Q: The target is a T9SS type A sorting domain-containing protein from Flavobacteriaceae.

Target sequence: MKKNYFFLILLLVTTCFYGQIADDNESSQNSAVQKTKEIKDFKIFPNPVVNGKLYIHTFNNADKKVQLFNILGKEVLNITLRGKELNVSKFDSGVYILKVFEKGSTSIRKLVVK

Starting minibinder sequence: SEEEEEEELEEILKEFLELSKNASAQEVFSYSQQFSKIIKARAKRAGGRNEKVFERVLERGQRKLSQIILDKLDQQQ

Predicted complex (target, then binder):
């Protein structure tokens, strides 16, 4: 029963969607979920951020792509960070989703800005 | 009609919400991006028709999925 329901859900979504994008994409979409490795030794601090500066620690300490999303899911920041310090002083107080990519690994965290 | 379009979009959202129940925060983040792409693609094909409906469902779905992500991240602590 559960297998048939899952198949029906997938079929309905794909037929409504894919019928329209037949010439769209390359083959790389066939895995529905890719498990991306977590960034080794990933930490952010302070959280909450109270003075506009967030520090991002990773084991590799390499260049990072940093994205920030508000609670509506809108991307409000997308930068390359070449150090450890992220300036968030321009963002309103609130809760955000922080996504960090480093050397093929990805981590996400809840960020609270005060 | 607008009501038929909204019902179809809501059904799409319901499917992603159901998938999100037992998903990790990273998986739900991926579902949110897929949901947004589907809604935007349908809005583009509609050529401006029912624009407010697409905007309304997109915003509501993004908000619901974002809250699920945040809830799951709180559980990870």
């Amino acid at each position: 029963m559960k297998k048939n329901y899952f198949f029906l859900i997938l079929l309905l979504v794909t037929t409504c969607f894919y019928g329209q994008i037949a010439d769209d994409n390359e083959s790389s979409q066939n895995s529905a979920v890719q498990k991306t490795k977590e960034i080794k030794d990933f930490k952010i601090f302070p959280n909450p951020v109270v003075n506009g500066k967030l520090y991002i620690h990773t084991f590799n300490n390499a260049d990072k792509k940093v994205q920030l999303f508000n609670i509506l899911g809108k991307e409000v920041l997308n930068i390359t960070l070449r150090g450890k310090e992220l300036n968030v002083s321009k963002f309103d107080s609130g809760v955000y989703i922080l996504k960090v990519f480093e050397k093929g690994s990805t981590s996400i965290r809840k960020l609270v800005v005060k | 009609s607008e009501e038929e379009e909204e019902e179809e979009l809501e059904e799409i959202l319901k499917e992603f919400l159901e998938l999100s129940k037992n998903a990790s925060a990273q998986e739900v983040f991926s579902y949110s991006q897929q949901f947004s792409k589907i809604i935007k693609a349908r809005a583009k094909r509609a050529g401006g028709r029912n624009e407010k409906v697409f905007e309304r469902v997109l915003e509501r779905g993004q908000r619901k999925l974002s809250q699920i992500i945040l809830d799951k991240l709180d559980q990870q602590q």

All structures and binding changes discussed here are computed predictions, not measurements.

Does Q62M in the binder favour or disfavour binding?

A: It is predicted to favour binding strongly, and this design becomes the running best. Q62, in helix 3, only grazes the target's I71 and L72, whereas methionine settles against L72. A flexible, nonpolar side chain plausibly suits that loop leucine better than an amide does. The binder also shifts, and its S66 trades a hydrogen bond to the backbone of target G73 for one to that of I71.

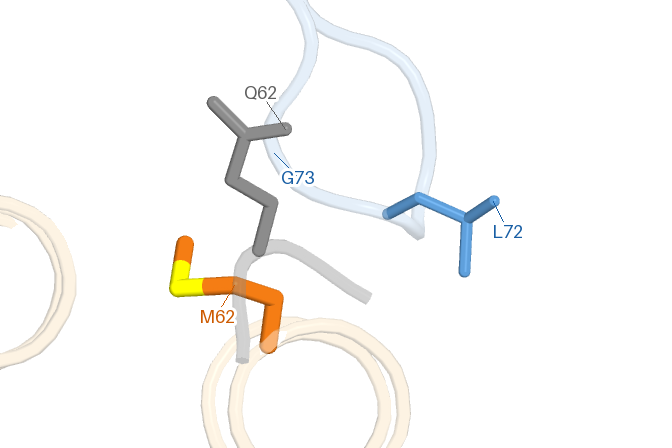
Q62M is shown with the old side chain in gray, the new one in orange and target residues L72 and G73 in blue. In every panel, a dashed line is a polar contact in that particular model; some don't hold up in repeat predictions, and the text doesn't count them.

Q: How does E59M with I69F compare with the running best?

A: It probably underperforms by a wide margin, so neither change is kept. In helix 3, E59 rests against target L72 and I69 against target I97. The changed binder cannot be placed reliably, so there are no new contacts to explain the loss or single out either change.

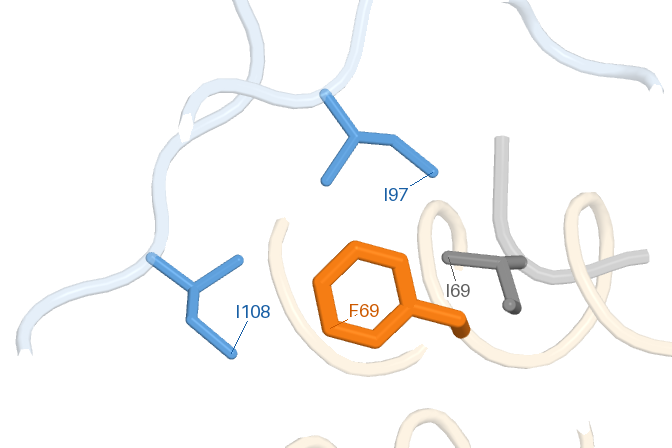
I69F is shown with target residues I97 and I108.

Q: What is the binding consequence of L73K?

A: Greatly reduced binding is predicted, and leucine stays. From helix 3, L73 lies along the target strand at I108, R109 and K110. Lysine still touches I108 and hydrogen-bonds to its backbone, but brings a positive charge close to R109. Repulsion and lost packing probably outweigh both that bond and a new contact between binder F29 and target I108.

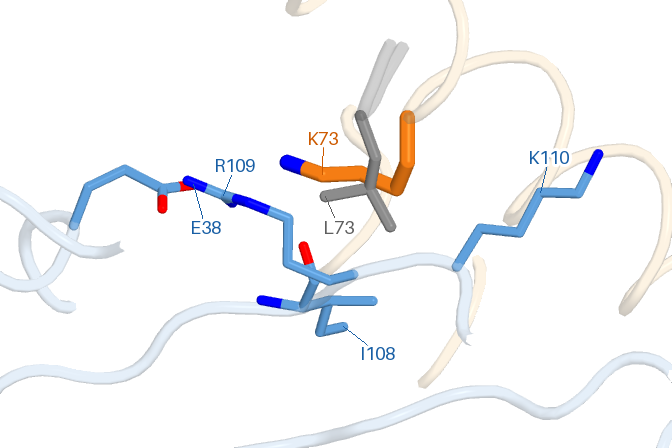
L73K is shown with target residues E38, I108, R109 and K110.

Q: Does Q26M with L73I reduce predicted affinity for the target?

A: No, it raises predicted affinity, and both changes enter the running best. In helix 2, Q26 hydrogen-bonds to target E38 and touches I108. Methionine gives up the bond but stretches along target T106, S107 and I108. I73 keeps its contacts with target I108 and R109 while losing K110. The methionine's broader packing may explain the gain, but neither change can be credited alone.

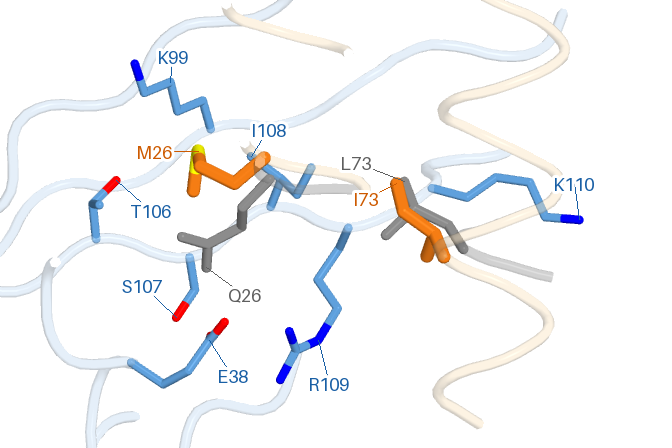
Q26M and L73I are shown with target residues including E38 and T106 through K110.

Q: Is Q34E predicted to bind less well than the running best?

A: No, comparable binding is expected, and the change is left out. Neither glutamine nor glutamate at this helix 2 position makes a lasting target contact, so the added charge seems to have no partner.

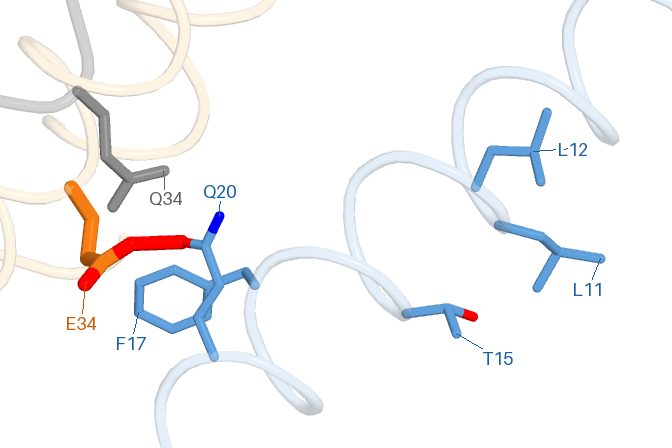
Q34E is shown with target residues including T15, F17 and Q20.

Q: Which direction does binding move with E15L and E27V?

A: Predicted binding stays about flat, and the running best stands. Neither glutamate holds a steady contact in that design. L15, in helix 1, merely brushes target I9 and V13, while V27, in helix 2, finds no partner. Little of the added hydrophobic surface appears to be buried against the target.

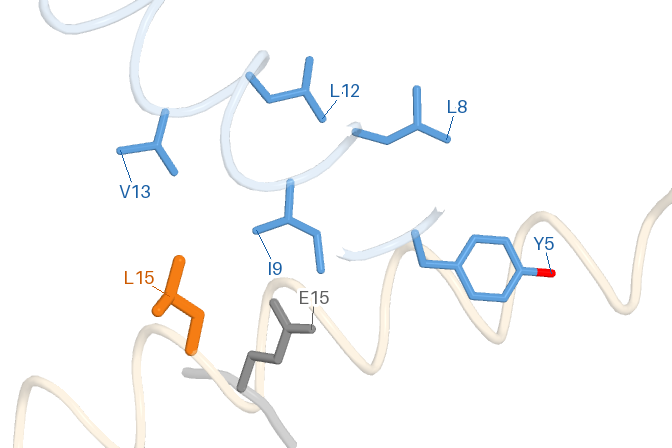
E15L is shown with target residues including I9 and V13.

Q: Does E8D with F29L favour or disfavour binding?

A: It is predicted to do neither, and the pair is not kept. In helix 1, D8 just reaches target Y5, where E8 has no stable contact. In helix 2, F29 spans target F69, I97 and K99, but leucine retains only F69. Meanwhile, binder A25 meets target I108, and binder Q33 hydrogen-bonds to the backbone of target G73. These gains may offset the loss of the ring.

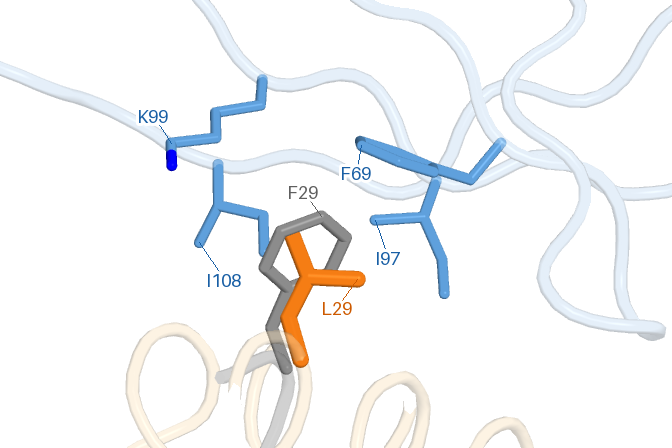
F29L is shown with target residues F69, I97, K99 and I108.

Q: How does I12V fare against the running best?

A: It probably matches it, so I12 remains. The change trims a carbon from a helix 1 side chain that has no persistent target contact in either form, which fits the neutral result.

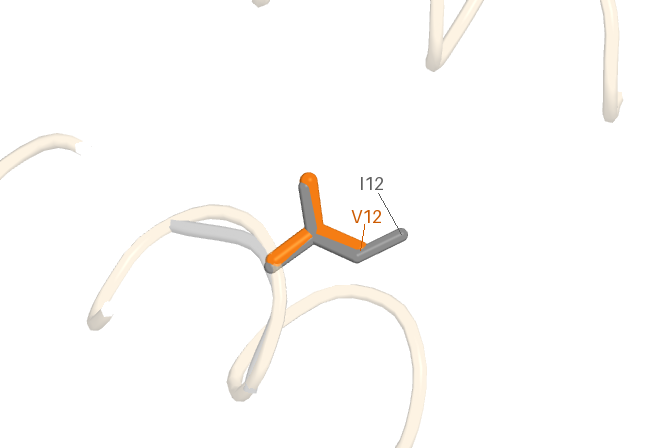
I12V is shown with the old binder laid onto the new pose and no target residue near enough to draw.

Q: What does S36R mean for binding?

A: Enhanced binding is predicted, and R36 joins the running best. Serine at this helix 2 position does not engage the target. Arginine hydrogen-bonds to the backbone of target L72 and lies against G73 and K74. Its reach and ability to donate hydrogen bonds probably suit this loop, despite the nearby lysine. As the binder shifts, its Q33 gains a hydrogen bond to the backbone of target G73, and its L70 loses contact with target I97.

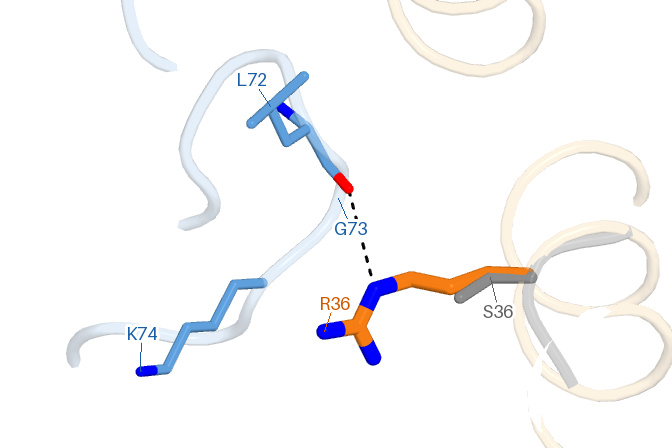
S36R is shown with target residues L72, G73 and K74, with the old binder laid onto the new pose.

Q: Does L70I reduce the binder's predicted affinity?

A: No, computed affinity is about the same, and leucine is retained. L70, in helix 3, touches target V95 and K110, while isoleucine touches only V95. This suggests that packing against K110 from this position is dispensable.

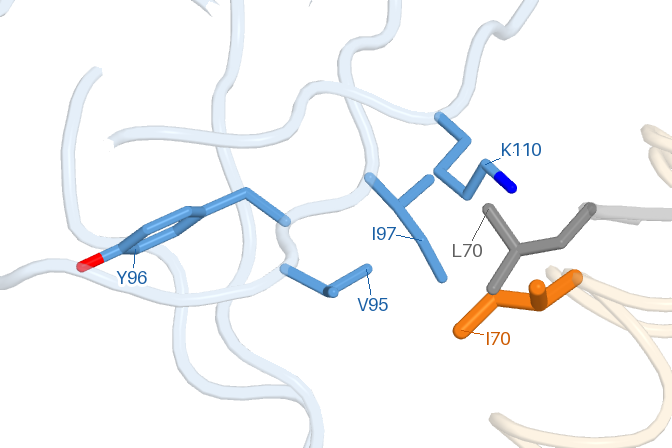
L70I is shown with target residues V95, Y96, I97 and K110.

Q: Would L70W be expected to bind less well than the running best?

A: Yes, weaker binding is expected, so it is set aside. Tryptophan keeps leucine's contacts with target V95 and K110 and adds I71, but the neighbouring contacts rearrange. Binder R63 moves from target L72 to I71, binder E59 meets L72, and binder S66 loses its packing against I71. The bulky ring may disturb the fit around this loop more than its extra contact is worth.

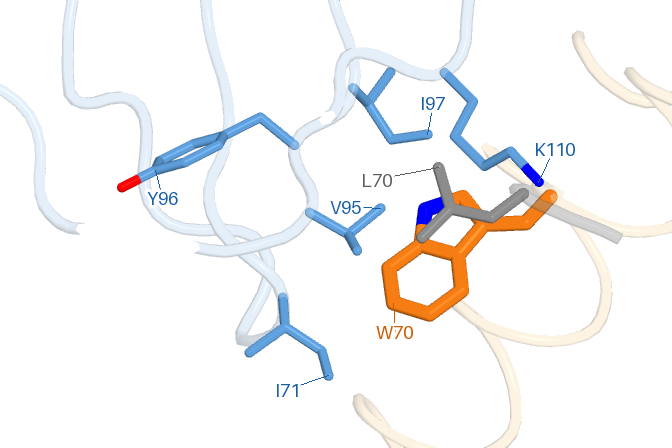
L70W is shown with target residues including I71, V95 and K110.

Q: Which way does binding go with I38T?

A: It stays level in the prediction, and I38 is kept. Neither isoleucine nor the smaller, more polar threonine has a regular target partner at this helix 2 position, so the interface probably has little to gain or lose.

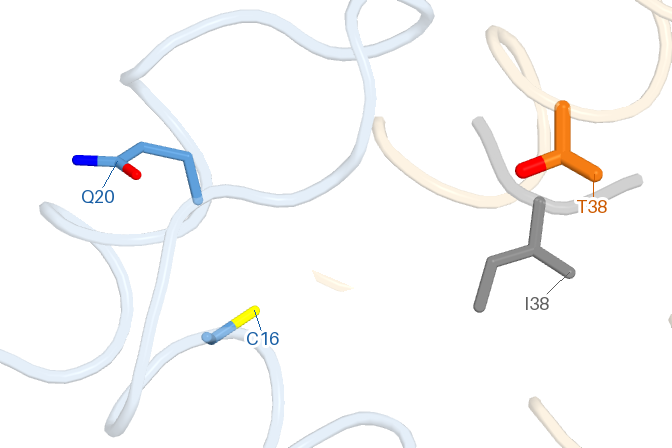
I38T is shown with target residues C16 and Q20.

Q: Do Q34T and A41S together favour or disfavour binding?

A: They do neither in the model, and the running best is unchanged. Both lie in helix 2. Threonine loses Q34's faint contact with target F17 and N30, and position 41 stays out of the interface as alanine or serine. That faint contact seems to contribute little.

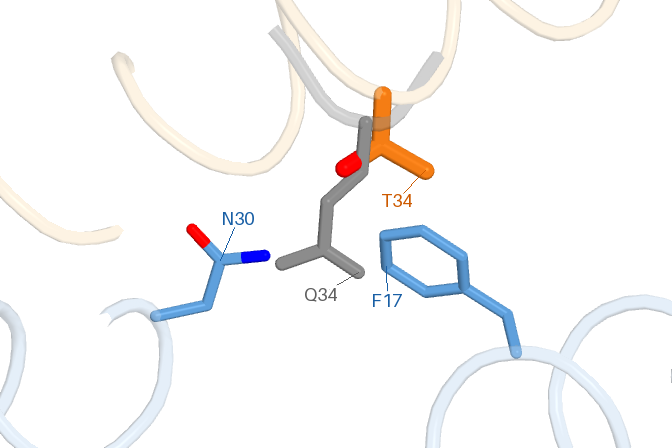
Q34T is shown with target residues F17 and N30.

Q: How does K37N compare with the running best?

A: It probably performs about equally and is not adopted. It removes a positive charge from helix 2, but neither lysine nor asparagine holds on to the target, so no steady interaction is lost there.

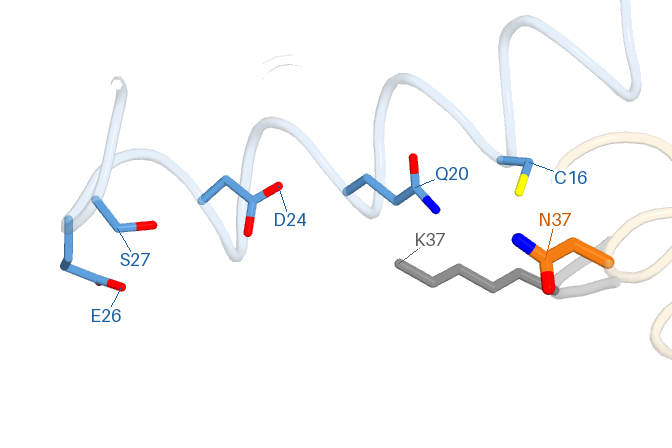
K37N is shown with target residues including Q20, D24 and E26.

Q: What is the consequence of S66I for binding?

A: Sharply reduced binding is predicted, and serine stays. S66, in helix 3, nestles against target I71 and hydrogen-bonds to its backbone. Isoleucine touches target I71, G73 and I97, and binder L70 regains I97, but the hydrogen bond is gone. The likely lesson is that this spot needs a small polar group to satisfy the loop backbone, which extra hydrophobic contact cannot replace.

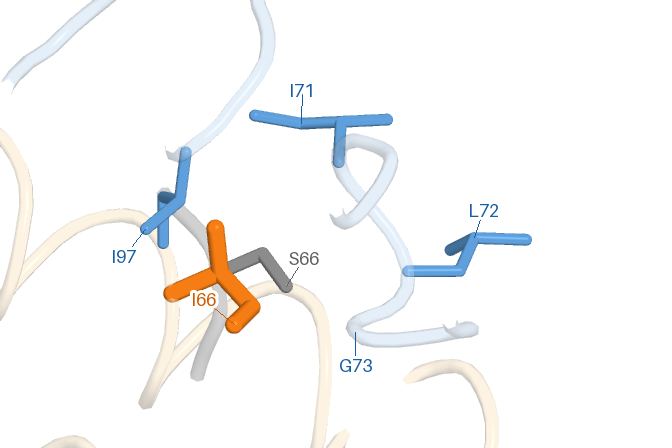
S66I is shown with target residues I71, L72, G73 and I97.

Q: Does M26I with S30Y lower computed affinity?

A: No, it leaves predicted affinity much as it is, and neither helix 2 change is carried forward. I26 keeps target I108 but loses methionine's contacts with T106 and S107. Y30 leans on target K99, whereas serine only skims V33. A loss and a gain may cancel, though their separate effects are unknown.

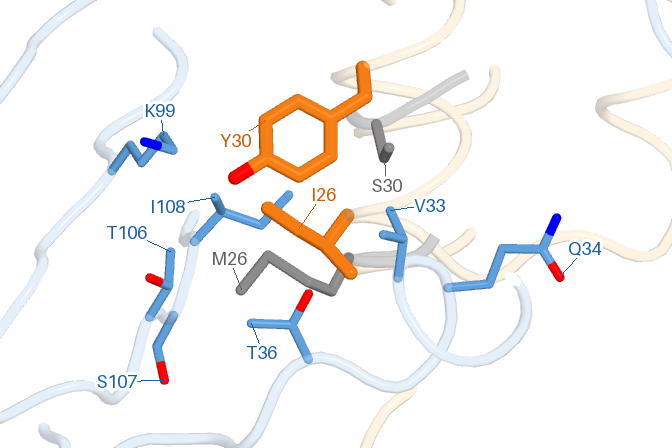
M26I and S30Y are shown with target residues including V33, K99, T106, S107 and I108.

Q: Is R63A expected to bind less well than the running best?

A: Yes, weaker binding is predicted, and arginine remains. From helix 3, R63 lies against target L72, while alanine scarcely reaches I71. Binder R36 also loses its contact with target K74. The long side chain of R63 probably helps cover the loop leucine and steady the binder there.

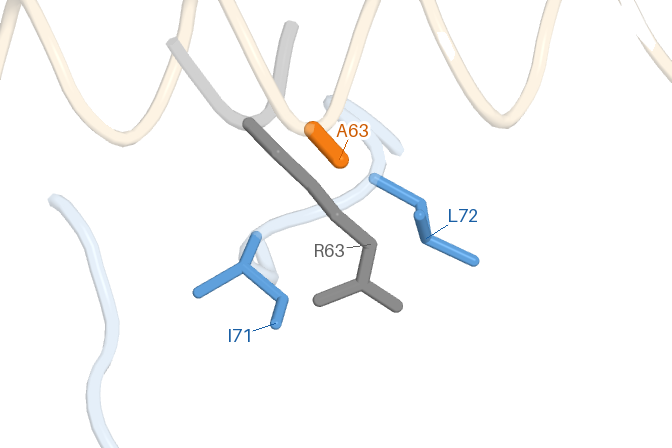
R63A is shown with target residues I71 and L72.

Q: In which direction do E15I and R36S move binding?

A: Downward, according to the prediction, so both are dropped. In helix 1, I15 gains a contact with target L10 that glutamate lacks. Returning to S36 removes arginine's hydrogen bond to target L72 and its packing against G73 and K74, and binder Q33 loses its bond to G73. Given the gain from S36R alone, the reversal is the likelier cause, although E15I is not isolated.

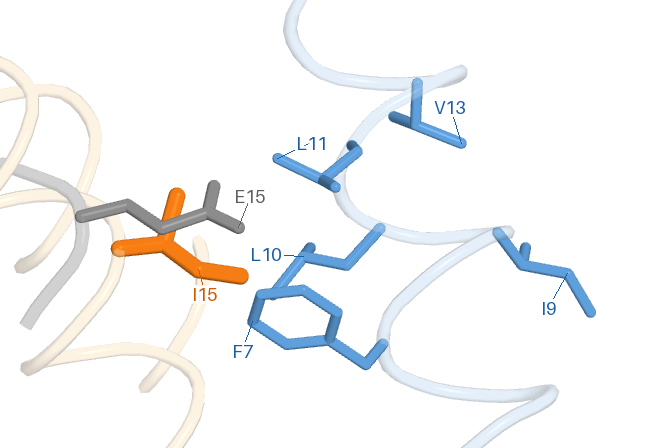
E15I is shown with target residues including I9, L10 and V13.

Q: Which design is best overall?

A: The one carrying Q26M, S36R, Q62M and L73I. It is predicted to bind far better than the starting design, and its interface is modelled with confidence.

Final sequence: SEEEEEEELEEILKEFLELSKNASAMEVFSYSQQFRKIIKARAKRAGGRNEKVFERVLERGMRKLSQIILDKIDQQQ

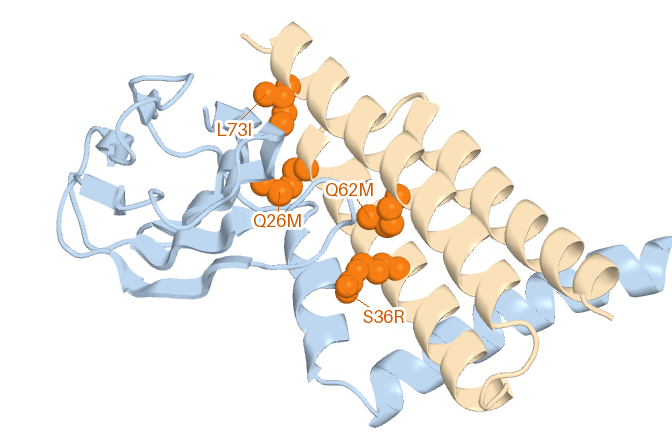
The whole final complex is shown with the target in pale blue, the binder in pale orange and the side chains that differ from the start as orange spheres.

Q: What does this target want from a binder?

A: The predictions favour nonpolar packing on the target's strands, together with backbone hydrogen bonds to its loop from I71 to K74, all supplied by binder helices 2 and 3.

On the strands, binder M26 covers target T106 through I108, and binder F29 meets F69, I97, K99 and I108. From helix 3, I69 rests on target I97, L70 on V95 and K110, and I73 on I108 and R109, while D74 forms a salt bridge with target K110. Moderate hydrophobic swaps appear tolerated at binder position 70 and, alongside other changes, at 26 and 29.

At the loop, the predictions favour a small hydrogen-bond donor at binder position 66 and a long one at 36, as serine and arginine provide, with Q33 also bonding to the target backbone. Binder M62 and R63 supply long side chains to cover target L72.

They disfavour lysine at binder position 73 near target R109, tryptophan at 70, isoleucine at 66, alanine at 63, and E59M combined with I69F. Changes at binder positions with little target contact, such as 12, 34, 37, 38 and 41, make little predicted difference.